# Engineering a nanobody against a Pam3 gp18 domain protein

The target was a cyanophage baseplate Pam3 plug gp18 domain-containing protein from Gallibacterium, possibly just one domain of it.

Target sequence: MAIYSIPLKATPNQELIVNLGNQNIGITLITRNNNSLYISVTADSETIINNRICRANQPLIDAQYKPINGELMIVDKLGDADPVWQDLNSRYILYWIDKDEF

Starting nanobody: QVQLQESGGGLVQAGGSLRLSCTASGRSLSDYDVGWFRQAPGKDREFVAAIMVGGILTDNAGSVKGRFTISRDNAKNTVYLQMNSLKPEDTAVYYCAAGDVTDARSLSEYDYWGQGTQVTVSS

All structures and outcomes here were computed rather than measured, so read every effect on binding as a prediction.

The site lay mostly on target strands, including Ile3 to Ser5, Met73, Tyr95 and Ile97. In the binder's second complementarity-determining region (CDR2), Met52, Val53 and Leu57 gathered around target Tyr95, while Asp59 rested against target Ile3. Asp33 of CDR1 hydrogen-bonded to target Tyr95, and CDR3 ran alongside target Tyr4 and Ser5. Each variant was made by changing the best binder so far, called the incumbent.

## Asparagine in place of both Thr58 and Asp59

Predicted binding by the double-asparagine variant fell far behind that of the starting design. In CDR2, Asp59 had packed against target Ile3, while Thr58 only grazed it. The variant could not be placed confidently on the target, leaving the loss unexplained.

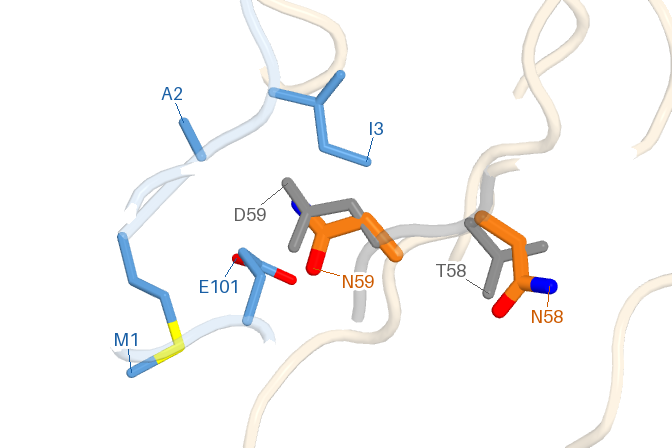
Asn58 and Asn59 near target Ile3 and Glu101, with old side chains gray, new ones orange and target residues blue. Here and below, any dashes link polar atoms that lie close in one sampled model; the discussion ignores those that don't recur across predictions.

## Serine in place of Ala104

When serine entered this CDR3 position, predicted affinity rose sharply. Alanine had scarcely reached target Ile3. Serine packed against it, paired with it backbone to backbone and made a further hydrogen bond to its main chain. A small hydroxyl-bearing residue plausibly suited this strand edge, outweighing the loss of binder Asp33's bond to target Tyr95. The variant became the incumbent.

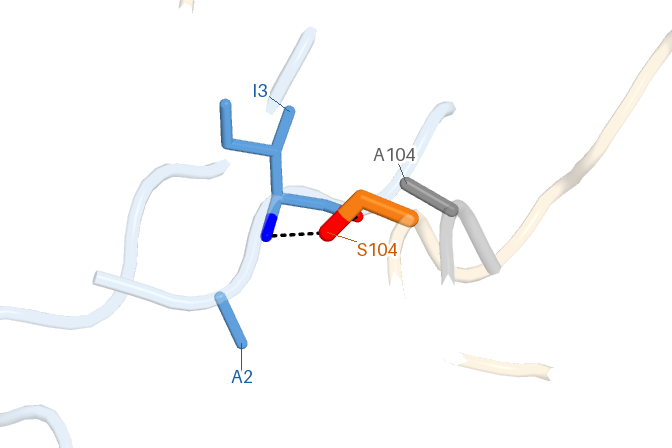
Serine in place of Ala104, with target Ala2 and Ile3.

## Histidine in place of Val53, valine in place of Leu57, asparagine in place of Arg105

Versus the incumbent, this triple variant was predicted to be much the weaker binder. In CDR2, His53 gained a hydrogen bond to target Tyr95, but the shorter Val57 no longer reached target Met73 or Val75. In CDR3, Asn105 traded a salt bridge with target Glu101 for contacts at the target's amino terminus. Reduced hydrophobic coverage may have mattered, though no change was isolated.

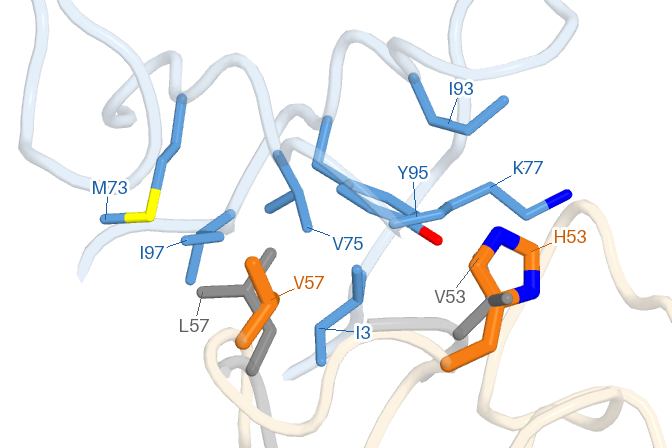
The new His53 and Val57, with target Met73, Val75 and Tyr95.

## Tyrosine in place of Thr102

Modeled binding by the Tyr102 variant resembled that of the incumbent. This CDR3 residue kept its backbone bond to target Ser5 and added packing against target Tyr4 and Ser5. The extra contact brought no clear benefit, so threonine stayed.

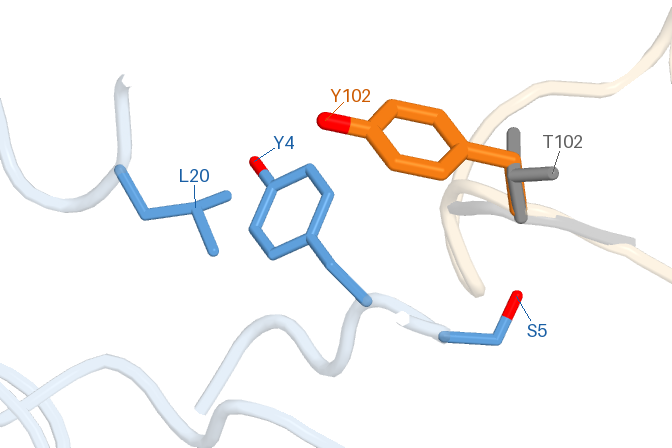
Tyrosine in place of Thr102, with target Tyr4, Ser5 and Leu20.

## Glutamine in place of Thr102, alanine in place of Ser104

When these changes entered CDR3, computed affinity fell. Gln102 added a hydrogen bond to the backbone of target Ser5, but Ala104 surrendered serine's bonds to target Ile3. Given serine's earlier effect alone, its removal was the likelier cause.

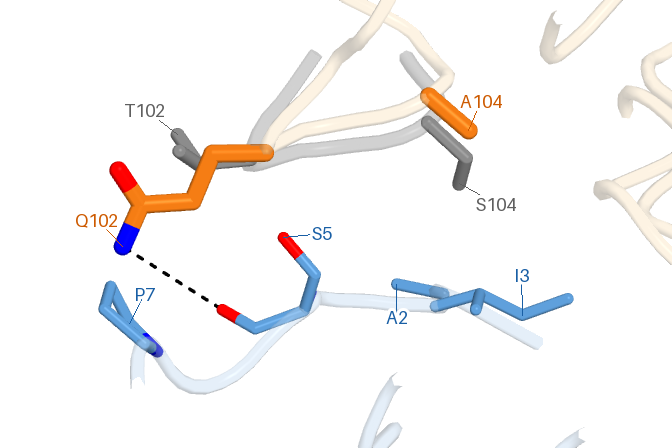
The new Gln102 and Ala104, with target Ile3 and Ser5.

## Proline in place of Val101, glutamine in place of Asp103

Versus the incumbent, this CDR3 variant was predicted to be the stronger binder. Pro101 lost valine's backbone bond to target Ser5, while Gln103 kept aspartate's packing against target Tyr4 and added a hydrogen bond. Binder Asp33 and Val53 also regained contact with target Tyr95. Either the new bonding or a loop stiffened by proline could have helped. Both changes were carried forward.

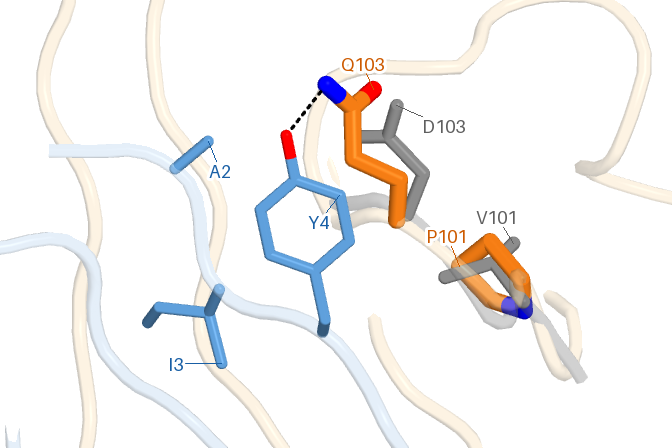
The new Pro101 and Gln103, with target Ile3 and Tyr4.

## Lysine in place of Met52, tyrosine in place of Thr102, leucine in place of Arg105

Predicted binding by this variant trailed far behind the incumbent's. In CDR2, Lys52 kept methionine's packing and bonded to the backbone of target Ile3, but brought a charge to a largely nonpolar patch. Tyr102 abandoned target Ser5 for Asn89, Ser90 and Ile93, and Leu105 settled against target Val18 and Leu20. Because Tyr102 alone had been tolerated, the displacement of CDR3 probably depended on other changes.

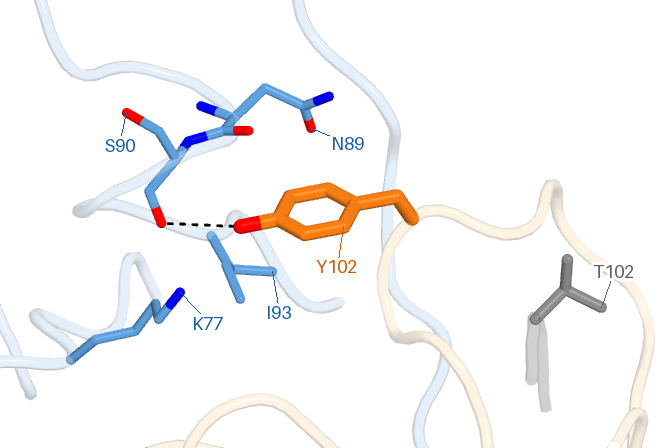
Tyrosine in place of Thr102, with target Asn89, Ser90 and Ile93, the old binder overlaid on the new pose.

## Serine in place of Gly54, asparagine in place of Thr102

With these changes in the binder, expected affinity dropped. Ser54 in CDR2, like glycine, only brushed target Val75 and Asp76, and Asn102 preserved the backbone bond to target Ser5. Binder Leu57 lost its packing against target Val75, but otherwise the contacts offered little explanation.

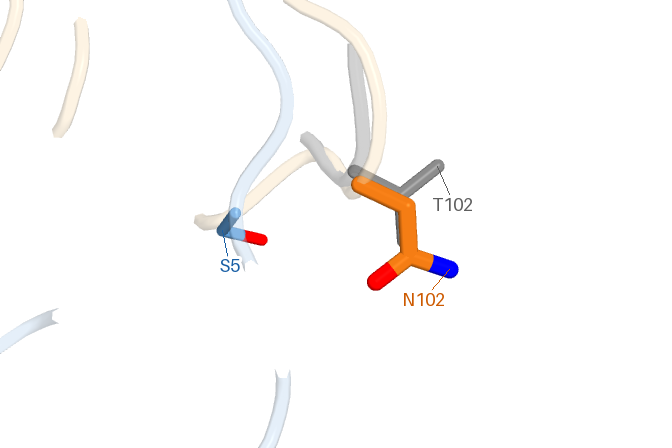
Asparagine in place of Thr102, with target Ser5.

## Methionine in place of Ser104, phenylalanine in place of Arg105

Versus the incumbent, this CDR3 variant was modeled as about an equally good binder and was not adopted. Met104 lost serine's bonds to target Ile3, and both new residues only skimmed target Ser5. The contacts did not explain this tolerance, but serine was evidently not indispensable in every setting.

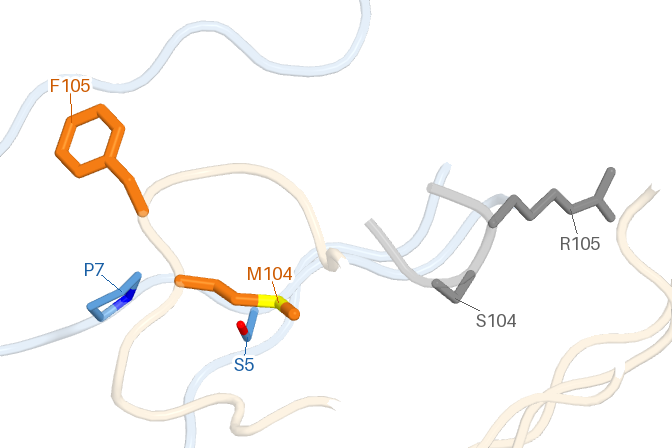
The new Met104 and Phe105, with target Ser5 and Pro7, the old binder overlaid on the new pose.

## Glutamate in place of Asp33, lysine in place of Arg105

Computed binding by this variant roughly matched that of the incumbent, which was retained. Glu33 in CDR1 kept the hydrogen bond to target Tyr95 and added packing. Lys105 made no lasting contact, but arginine had only grazed the target in this incumbent, so little was apparently at stake.

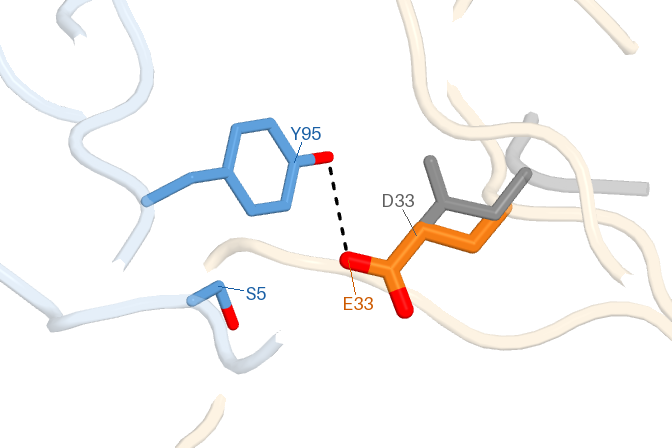
Glutamate in place of Asp33, with target Ser5 and Tyr95.

## Threonine in place of Asp33, alanine in place of Ser104, tyrosine in place of Arg105

When these changes entered the binder, predicted affinity fell steeply. Thr33 lost the hydrogen bond to target Tyr95, Ala104 lost those to target Ile3, and Tyr105 made only glancing contact with target Tyr4. Loosening CDR1 and CDR3 together may explain the size of the loss.

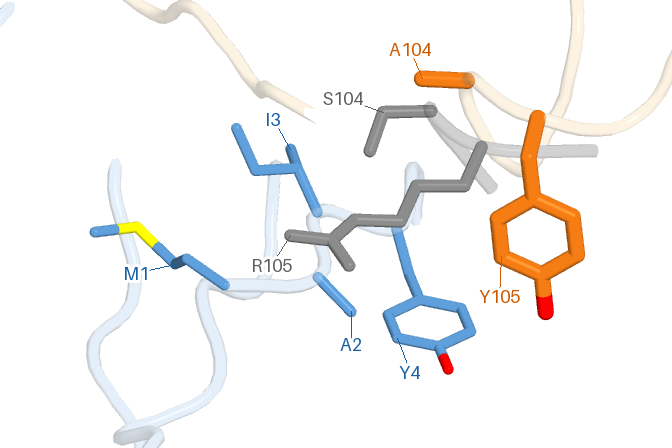
The new Ala104 and Tyr105, with target Ile3 and Tyr4.

## Asparagine in place of Asp100, tyrosine in place of Thr102, glutamate in place of Gln103

Versus the incumbent, this CDR3 variant was expected to bind more strongly. Tyr102 added packing against target Tyr4 and Ser5 while keeping its backbone bond. Glu103 still packed against target Tyr4 but lost glutamine's hydrogen bond, and binder position 100 made no stable contact before or after. Since tyrosine alone had made little difference earlier, the benefit seemed to depend on its neighbors. All three changes were carried forward.

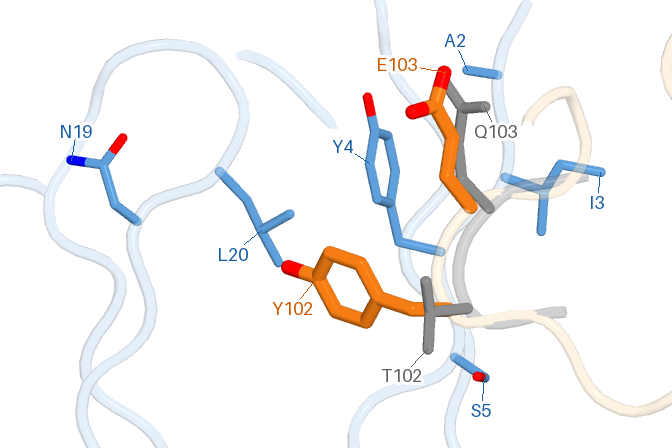
The new Tyr102 and Glu103, with target Tyr4 and Ser5.

## Asparagine in place of Gly54

Predicted binding by the Asn54 variant resembled that of the incumbent. Where glycine had hardly made contact, this CDR2 residue packed against target Val75 and bonded to the backbone of target Asp76. Binder Leu57 meanwhile lost its packing against target Ile3, perhaps canceling the gain. Glycine stayed.

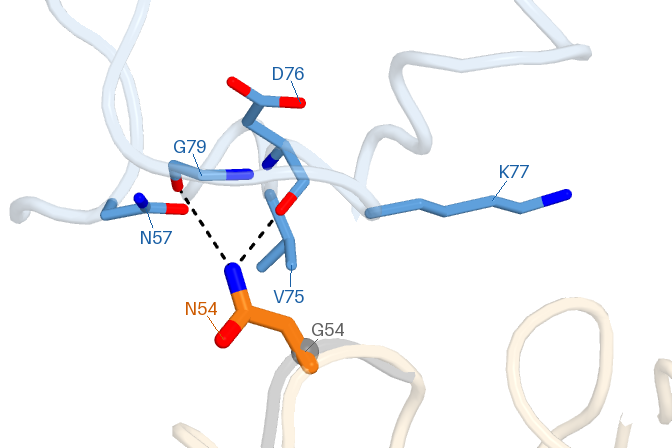
Asparagine in place of Gly54, with target Val75 and Asp76.

## Histidine in place of Leu57, isoleucine in place of Thr58

With this pair in CDR2, modeled affinity dropped sharply. Leu57 had covered target Ile3, Met73, Tyr95 and Ile97. The variant adopted a different pose, with both new residues contacting target Arg55 and Gln58. Polar histidine probably suited the original patch poorly, although Ile58 may have contributed.

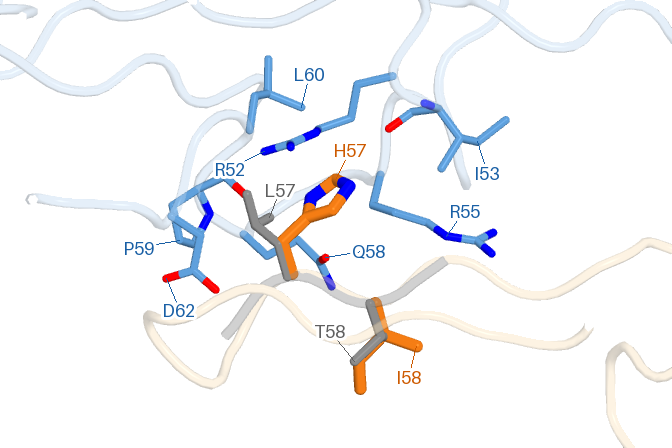
The new His57 and Ile58, with target Arg55, Gln58 and Asp62, the old binder overlaid on the new pose.

## Asparagine in place of Asp31, tyrosine in place of Leu57

Versus the incumbent, this variant was predicted to bind far more weakly. In CDR1, Asn31 merely brushed target Lys77, as aspartate had. Tyr57 kept contact with target Met73 and Ile97 but lost Ile3 and Tyr95, while binder Val53 and Asp59 also shed contacts. The bulky ring may have unsettled CDR2.

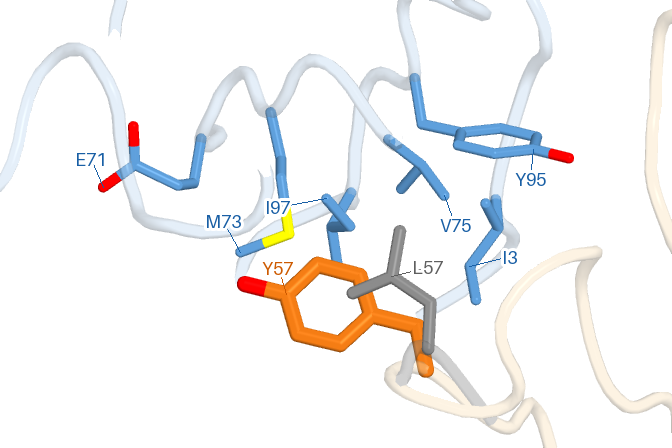
Tyrosine in place of Leu57, with target Ile3, Met73, Tyr95 and Ile97.

## Leucine in place of Ile56, glycine in place of Asp59

Computed binding by this CDR2 variant lagged far behind the incumbent's. Leu56 packed against target Asn57 as isoleucine had. Gly59, lacking a side chain, gave up aspartate's packing against target Met1 and Ile3 and its bond to the Met1 backbone, making it the likelier cause.

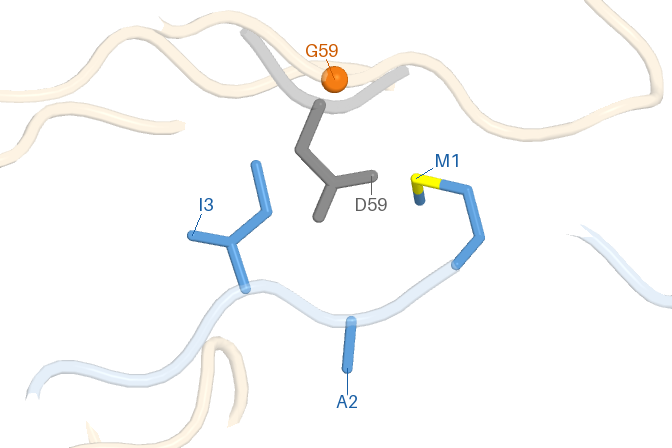
Glycine in place of Asp59, with target Met1, Ala2 and Ile3.

## Aspartate in place of Glu103, alanine in place of Ser104

When these changes entered CDR3, predicted affinity fell. Asp103 still packed against target Tyr4. Ala104 retained packing and backbone pairing with target Ile3 but lacked serine's additional hydrogen bond. That loss may have contributed, along with contacts that binder Leu57 and Asp59 lost at the target's amino terminus.

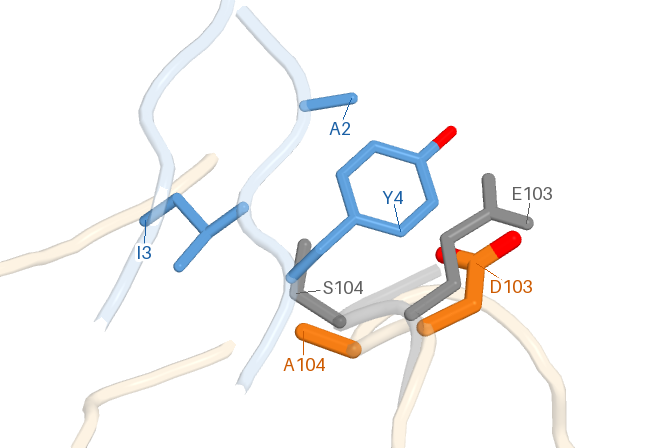
The new Asp103 and Ala104, with target Ile3 and Tyr4.

## The final design and the target's preferences

The best design carried Asn100, Pro101, Tyr102, Glu103 and Ser104, all changes in CDR3. Its interface was modeled with confidence, and its predicted binding far surpassed that of the starting nanobody.

Final sequence: QVQLQESGGGLVQAGGSLRLSCTASGRSLSDYDVGWFRQAPGKDREFVAAIMVGGILTDNAGSVKGRFTISRDNAKNTVYLQMNSLKPEDTAVYYCAAGNPYESRSLSEYDYWGQGTQVTVSS

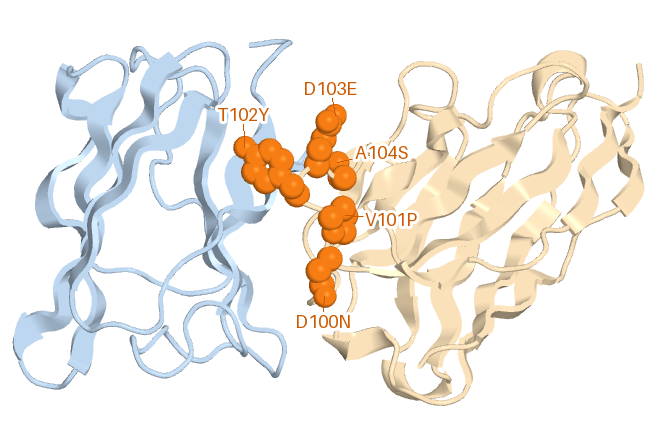
The final complex, with the target pale blue, the binder pale orange and changed side chains as orange spheres.

The predictions favored a CDR3 paired backbone to backbone with target Ile3 and Ser5. Serine at binder position 104 gave the clearest single gain, and every variant restoring alanine fared worse, although methionine was tolerated alongside Phe105. Binder Tyr102 and Glu103, both against target Tyr4, were favored as part of a combination.

In CDR2, the predictions favored nonpolar Met52, Val53 and especially Leu57 over the target patch around Ile3 and Tyr95, with binder Asp59 holding the target's amino terminus. At binder position 33, either acidic residue could bond to target Tyr95. The changes to avoid, each tested only alongside others, were valine, histidine or tyrosine at binder position 57, asparagine or glycine at 59, lysine at 52 and threonine at 33.